Q: The target is an ImmA/IrrE family metallo-endopeptidase from Mycobacteriales: MREHRYHPWRVLRDLPHITLRWSAAVTRGRVDGHTITLHPLLTQAERRSTLAHELVHLERGPAPPHLTGREELLVEEIAARRLVNLNDLADAIVWHDGHAHDEMADDLWVDRAILVARIRALRPDERAYIEQIVAKREGSA

The starting minibinder is: NKNLNVSKASKFLINVLAEAVKEEVVDLDEEETKEVIEEYASDMTPDQKIYFEQVLKELLAQQ

Backbone model:
Amino acid sequence: MREHRYHPWRVLRDLPHITLRWSAAVTRGRVDGHTITLHPLLTQAERRSTLAHELVHLERGPAPPHLTGREELLVEEIAARRLVNLNDLADAIVWHDGHAHDEMADDLWVDRAILVARIRALRPDERAYIEQIVAKREGSA
Amino acid sequence: NKNLNVSKASKFLINVLAEAVKEEVVDLDEEETKEVIEEYASDMTPDQKIYFEQVLKELLAQQ
């Protein structure tokens, strides 16, 4: 049983001073002051992923203008680590046998960008753990 | 190069990254593409980089 799963909708619910808006004027989402705006046509996995990303922006505040690109990468990494823990990633690799990447993201309830960000964020010890778990579970299957 | 030391799990992870690079570089020039590839490969072992480049070459050759 997994515990401590990140719930961005619950986080938002617990922030009563933050307003949620829906607008097609954003690409996917934006935070501006105390307002989070999400695109209305996002899928549920995309909404969850985008909300987690904007919540990280909210927590961190504005970046200096010349560092916004670097800040976006860091924000995406933080969101990805919250949305996809290491054991969930290992389980998904074992279950999907390497052939259904979009289904893998769907099963993790994230968009593909978050899945990629999580994989890119793997530290050497985390990669070793993934390899160990995958090898062990394939041997016992 | 045929006997690369790349685990099954690493091949899976690298396949996901290669698909992402293919989509990211669609409108980039050669130098920008090289920079993206190098950034994705920065933590890979030499054998993993060879595998990554082979997968990416195959993906980019598709329609």
């Amino acid at each position: 049983m997994r515990e401590h799963r990140y719930h961005p909708w619950r986080v938002l619910r617990d922030l009563p001073h933050i307003t949620l808006r829906w607008s097609a004027a954003v690409t996917r989402g934006r935070v501006d002051g105390h307002t989070i705006t999400l695109h209305p046509l996002l899928t549920q996995a995309e909404r969850r992923s985008t909300l987690a990303h904007e919540l990280v922006h909210l927590e961190r505040g504005p970046a200096p203008p010349h560092l916004t690109g670097r800040e976006e990468l860091l924000v995406e990494e933080i969101a990805a680590r919250r949305l996809v823990n290491l054991n969930d990633l290992a389980d998904a690799i074992v279950w999907h046998d390497g052939h259904a990447h979009d289904e893998m993201a769907d099963d993790l309830w994230v968009d593909r960008a978050i899945l990629v960000a999580r994989i890119r964020a793997l530290r050497p010890d985390e990669r070793a753990y993934i390899e160990q778990i995958v090898a062990k579970r394939e041997g016992s299957a | 190069n045929k006997n690369l030391n790349v685990s099954k799990a690493s091949k899976f992870l690298i396949n996901v990254l290669a698909e992402a690079v293919k989509e990211e570089v669609v409108d980039l020039d050669e130098e920008e593409t090289k920079e993206v590839i190098e950034e994705y490969a920065s933590d890979m072992t030499p054998d993993q980089k060879i595998y990554f480049e082979q997968v990416l070459k195959e993906l980019l050759a598709q329609q």

A: All structures and outcomes here are computed predictions, untested by experiment.

Q: In the first trial, what happens to binding with L13V and E19W?

A: It is predicted to be roughly unchanged, so the start remains the working design. Binder Val13 keeps target Ile119 but trades Ile93 and Leu122 for Arg127. Binder Trp19 lies against target His101, Asp102 and Arg112, a patch the glutamate only grazes. The pose shifts, and gains may offset losses.

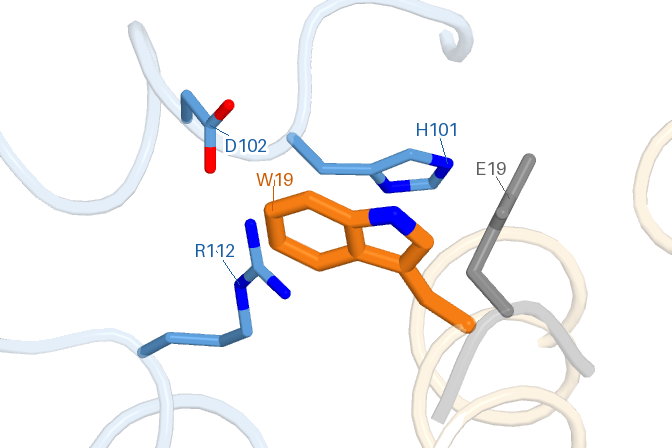
E19W with target His101, Asp102 and Arg112; close-ups show old side chains gray, new ones orange and target residues blue. Throughout, dashed lines are the polar contacts of just the one model drawn; the text counts only contacts that most of the models share.

Q: What happens in the E39D variant?

A: Predicted binding goes up, and this becomes the working design. Both acids form a salt bridge from the binder's second helix to target Arg120, so the contacts don't explain the gain.

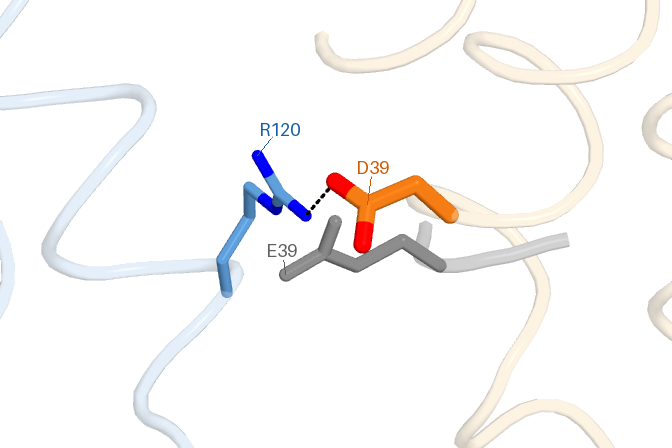
E39D with target Arg120.

Q: Is D43Q a gain or a loss?

A: A predicted wash, and it is dropped. In a binder loop, Asp43 has no steady target contact, and glutamine only brushes target Leu122.

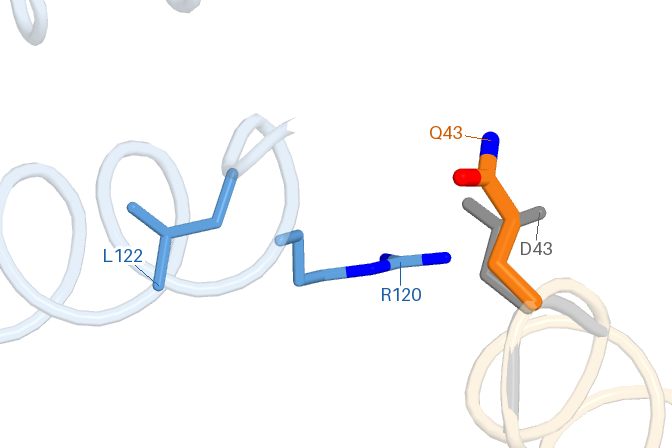
D43Q with target Arg120 and Leu122.

Q: Tell me plainly whether A9S, F12I and Y40H together help or harm.

A: They harm predicted binding and are dropped. Binder Phe12 covers a broad target patch including Ile93, His101 and Met104, whereas Ile12 meets Asp97 and Val134. Binder Ser9 trades target Glu131 for Ala135, and binder His40 keeps target Arg120 while adding a backbone hydrogen bond to Arg127. The pose shifts and binder Leu13 leaves target Ile93 and Ile119, suggesting poorer hydrophobic packing.

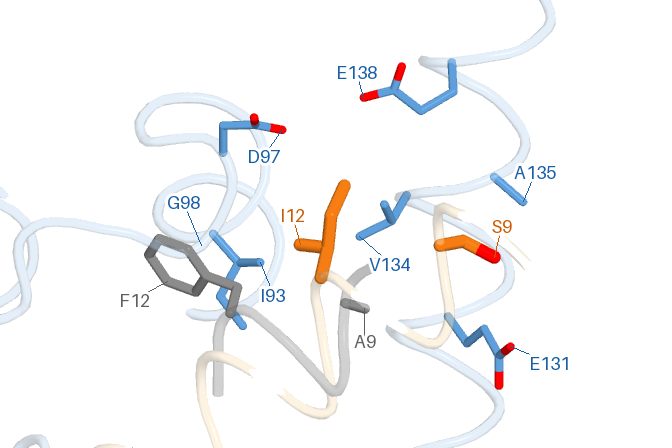
F12I and A9S with target Ile93, Asp97, Glu131 and Val134.

Q: Rate K8R, L13M and N15D together as positive, negative or null for affinity.

A: Positive, as modelled, and all three join the working design. In the binder's first helix, Met13 keeps leucine's contacts with target Ile93 and Ile119 and adds Leu122 and Ile130; its longer, flexible chain may fit this hydrophobic patch better. Binder Arg8 keeps the salt bridge to target Glu138 and adds one to Asp97. Binder Asp15 rests on target His101, which asparagine only grazes. No single mutation can take the credit.

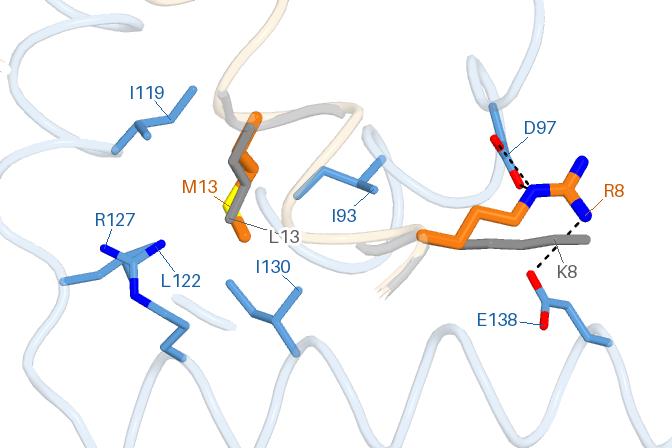
L13M and K8R with target Asp97, Leu122, Ile130 and Glu138.

Q: Does A9K hurt or help?

A: It hurts badly in the prediction, leaving no reliable pose, and is dropped. Binder Ala9 sits against target Glu131 and Val134. Lysine probably lacks room there, despite the nearby acid.

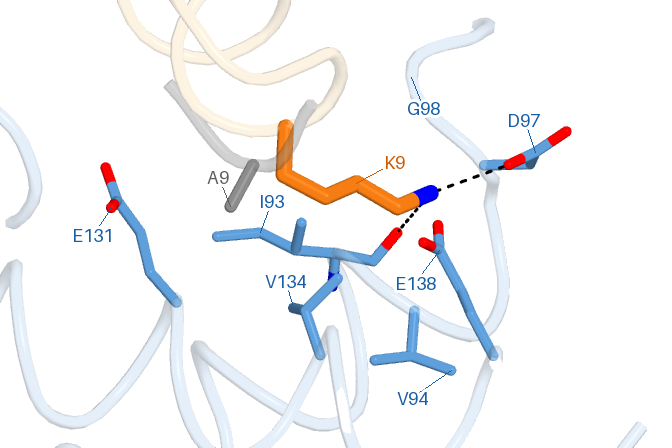
A9K with target Glu131 and Val134.

Q: What happens if we go with L17Q and D39E?

A: Predicted binding gets far weaker, with no dependable placement, so neither stays. Binder Leu17 packs against target Ile119 and Arg120, where a polar amide may fit poorly. D39E also undoes the earlier gain beside that arginine.

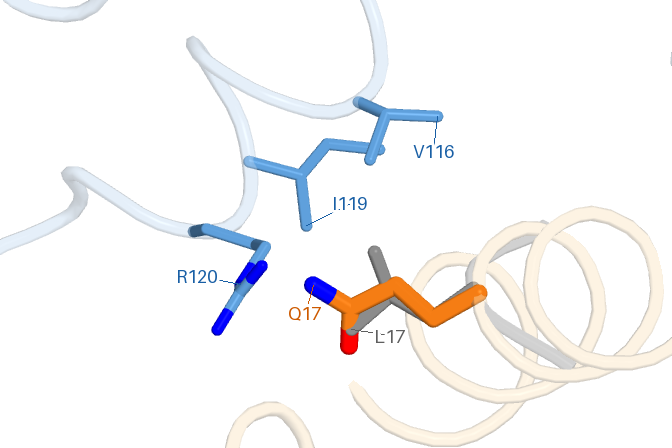
L17Q laid onto the earlier design's pose, with target Val116, Ile119 and Arg120.

Q: What happens in the variant with A9Y, V16D and Y40E?

A: Expected binding goes far down, no trustworthy pose emerges, and all are dropped. Tyrosine may crowd the small site at binder position 9. Aspartate would put a charge where binder Val16 meets target His101 and Ile119, and glutamate removes the binder ring lying on target Val116 and Arg120. Any could contribute.

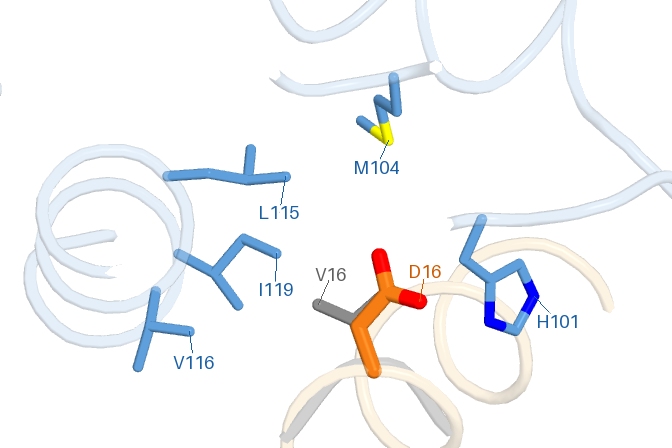
V16D laid onto the earlier design's pose, with target His101, Met104, Leu115 and Ile119.

Q: Is D39A a gain or a loss?

A: A predicted loss, so binder Asp39 stays. Its salt bridge and backbone hydrogen bond to target Arg120 give way to a faint touch, suggesting that the negative charge matters.

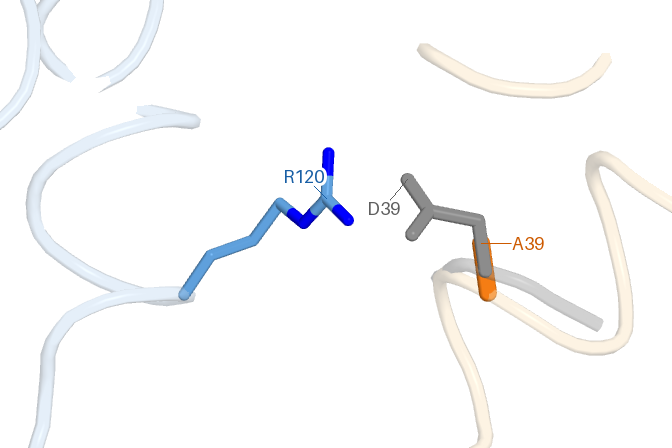
D39A with target Arg120.

Q: Do S7T, V16I and Y40I help or harm?

A: Neither, by prediction, and the working design stands. Binder Thr7 loses serine's hydrogen bond to target Glu131, while binder Ile16 meets target His101 and Ile119 as valine does. Binder Ile40 keeps target Arg120 but loses Val116. A new salt bridge from binder Glu24 to target Arg120 may compensate.

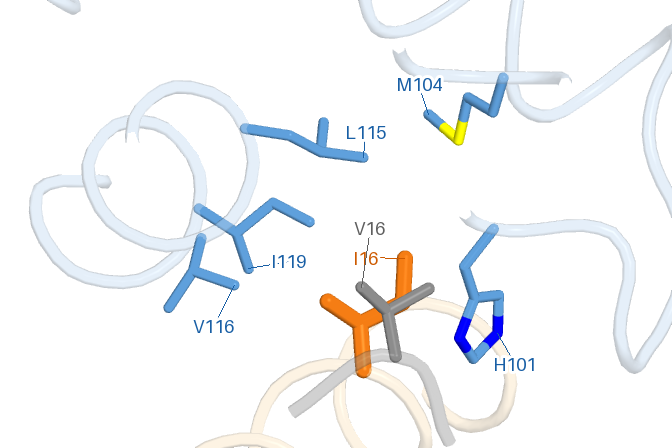
V16I with target His101 and Ile119.

Q: How would you rate L17I for affinity?

A: Strongly negative, as computed, so binder Leu17 stays. Both isomers touch target Ile119 and Arg120, but binder Ser7 and Ala9 lose packing against target Glu131, and binder Met13 leaves target Leu122. Branching near the backbone may nudge the helix, though the contacts hardly explain so large a drop.

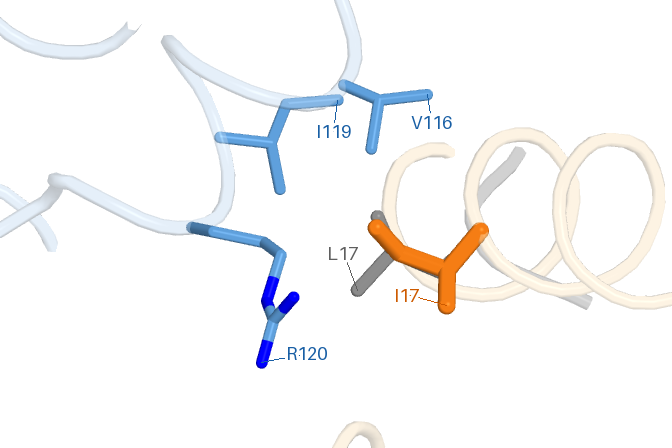
L17I with target Val116, Ile119 and Arg120.

Q: Say whether L17F, E23P and D39E hurt or help.

A: They hurt predicted binding greatly, give no credible pose, and are dropped. Proline removes binder Glu23's salt bridge to target Arg112 and may distort the first helix. Binder position 17 also grows beside target Ile119, and position 39 reverts to the less favored acid, so the blame can't be separated.

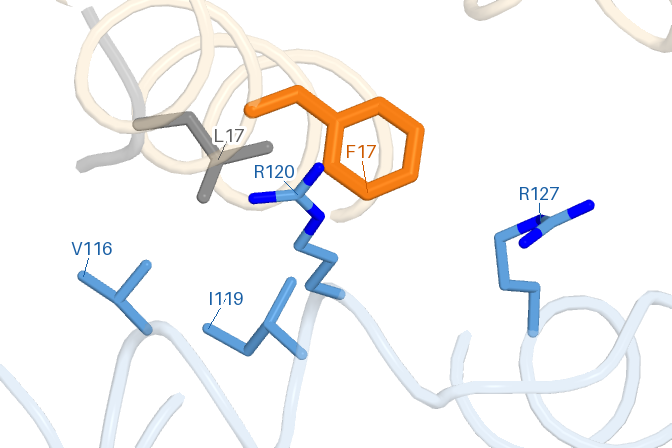
L17F with target Val116, Ile119, Arg120 and Arg127.

Q: What happens if we go with Y40G?

A: Modelled binding gets much weaker, so binder Tyr40 stays. Its ring rests on target Val116 and Arg120, while glycine makes no lasting contact and may loosen the second helix. Binder Ser7 also loses its hydrogen bond to target Glu131.

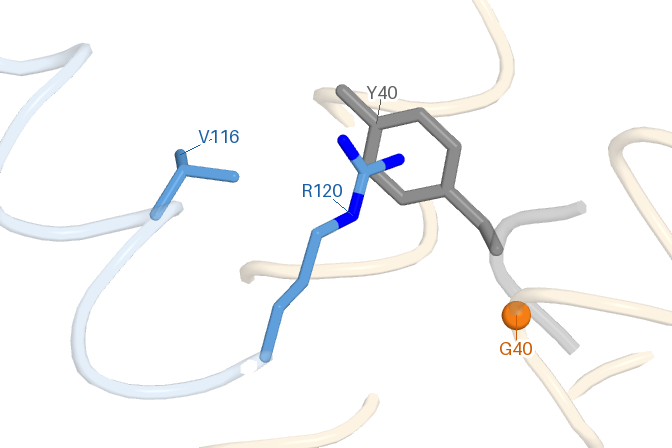
Y40G with target Val116 and Arg120.

Q: What happens in the trial of R8S with S10K?

A: Predicted binding falls sharply, without a reliable pose, and both are dropped. Serine cannot replace binder Arg8's salt bridges to target Asp97 and Glu138. Lysine may be too long where binder Ser10 hydrogen-bonds to target Glu131.

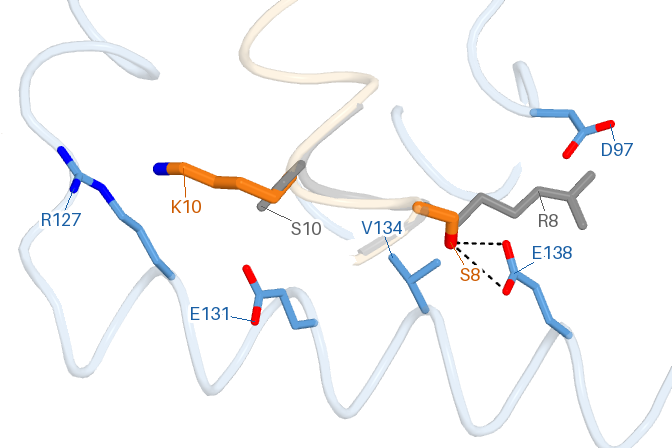
R8S and S10K with target Asp97, Arg127, Glu131 and Glu138.

Q: Are S7T, R8E and S10R together a gain or a loss?

A: A large predicted loss, so none stays. Binder Glu8 forfeits the salt bridges to target Asp97 and Glu138. Binder Arg10 gives up the hydrogen bond to target Glu131 and approaches target Arg127, so charge repulsion is plausible at both positions. Binder Thr7 merely skims target Glu131, losing that hydrogen bond too.

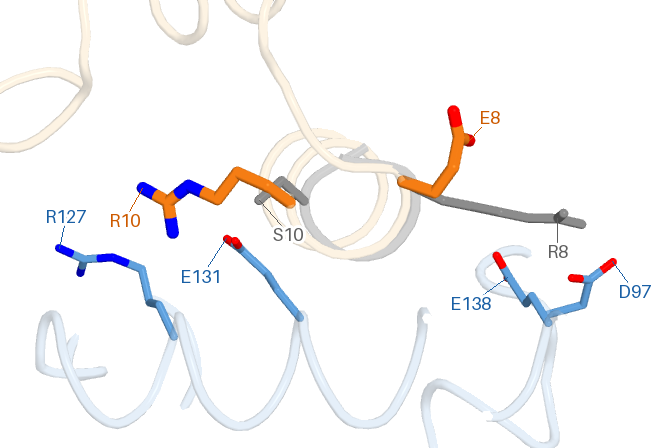
R8E and S10R with target Asp97, Arg127, Glu131 and Glu138.

Q: Tell me whether D15Q, L17F and D43N help or harm.

A: Neither, as modelled, and the working design stands. Binder Gln15 trades target His101 for His99 and a hydrogen bond to the Ala100 backbone. Binder Phe17 adds target Val116 to leucine's contacts, and binder position 43 still has no steady partner. Some packing is lost at binder positions 7, 9 and 12, but a ring at 17 seems tolerable in this company.

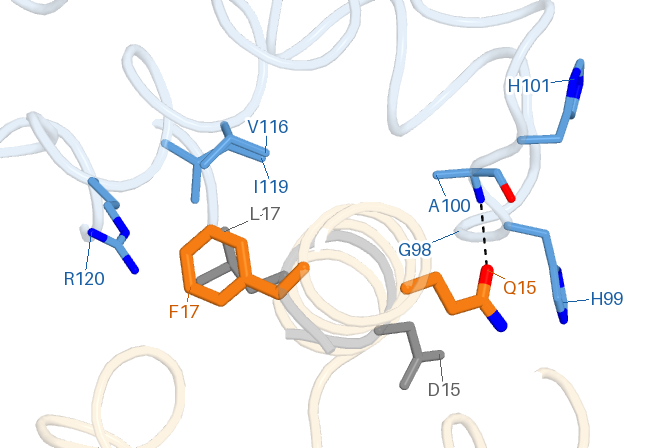
L17F and D15Q with target His99, Ala100, Val116 and Ile119.

Q: Rate S10F with Y40F for affinity.

A: Strongly negative in the prediction, and both are dropped. Binder Phe10 lies on target Arg127 and Glu131 but cannot make serine's hydrogen bond. Binder Phe40 keeps target Arg120 and loses Val116. Covering charged groups with a nonpolar ring at 10 may be costly, though this trial doesn't isolate it.

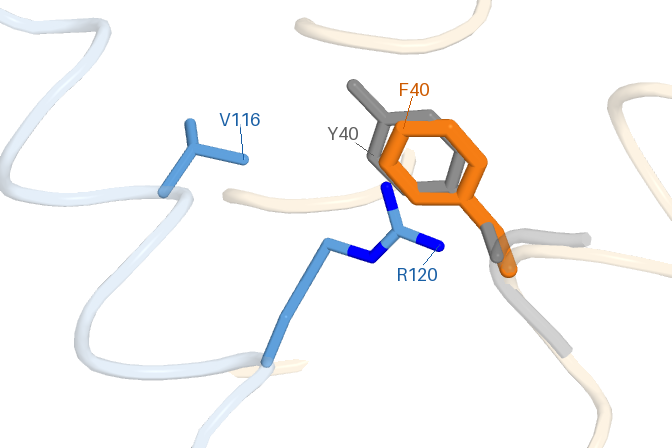
Y40F with target Val116 and Arg120.

Q: Do F12V and V16I hurt or help?

A: They help predicted binding, and both join the working design. Binder Val12 keeps target Ile93 and His96 but releases Asp97, His101 and Met104. Binder Ile16 adds target Met104 and Leu115 to His101 and Ile119. The gain comes despite binder Arg8 losing target Asp97. With Phe12 present in the earlier trial, binder Ile16 makes no extra contacts, so removing the ring may let it settle deeper.

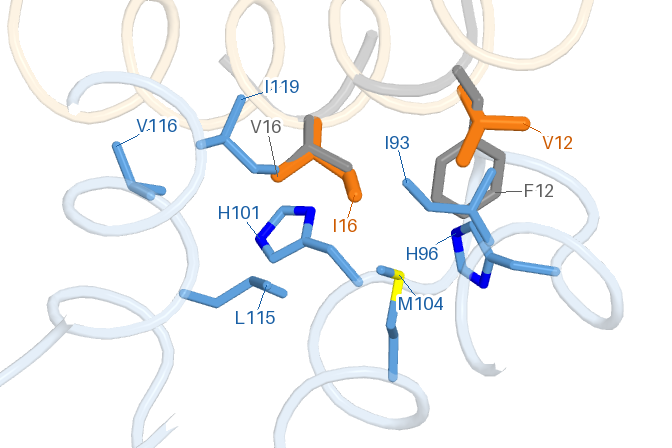
F12V and V16I with target Ile93, His96, Met104 and Leu115.

Q: What happens if we go with S7T alone?

A: Predicted binding is roughly unchanged, so binder Ser7 stays. Threonine's hydroxyl preserves the hydrogen bond to target Glu131, with some added packing, while binder Met13 loses target Leu122.

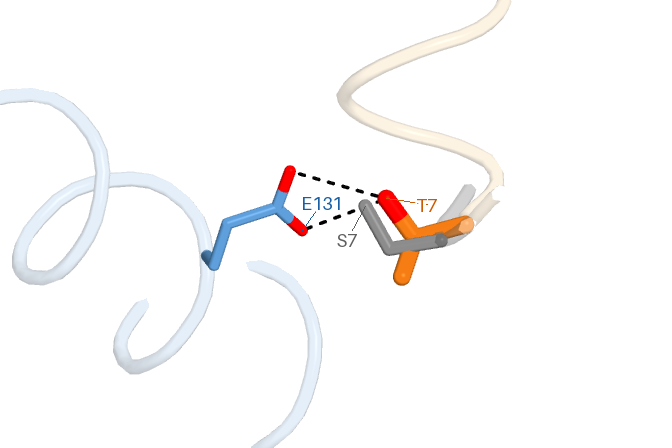
S7T with target Glu131.

Q: Which design comes out best overall?

A: The one carrying K8R, F12V, L13M, N15D, V16I and E39D. It is predicted to bind far better than the start, with a confidently modelled interface: NKNLNVSRASKVMIDILAEAVKEEVVDLDEEETKEVIEDYASDMTPDQKIYFEQVLKELLAQQ

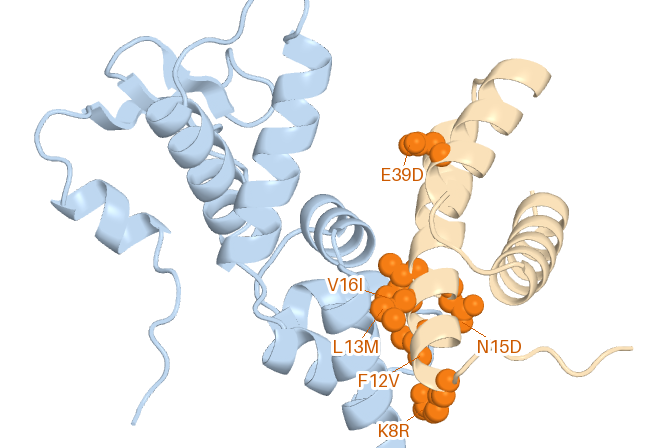
The final complex, target pale blue and binder pale orange, with side chains that differ from the start as orange spheres.

Q: What does this target want from a binder?

A: The predictions favor a helix with a closely fitted hydrophobic face. Binder Val12, Met13, Ile16 and Leu17 cover the target patch around Ile93, Met104, Leu115, Ile119 and Leu122, while the binder's small Ala9 and Ala20 sit on target Val134 and Val116.

Around that face, they favor small hydroxyl side chains at binder positions 7 and 10 for target Glu131, a positive charge at 8 for target Glu138, and an acid at 23 for target Arg112. Target Arg120 is best served by aspartate at binder position 39 and a substantial side chain, such as tyrosine, at 40.

They disfavor lysine at binder position 9, isoleucine at 17, alanine at 39 and glycine at 40. On the weaker evidence of combined mutations, they also argue against losing the positive charge at 8, bulk at 10, polar residues at 16 or 17, and proline at 23.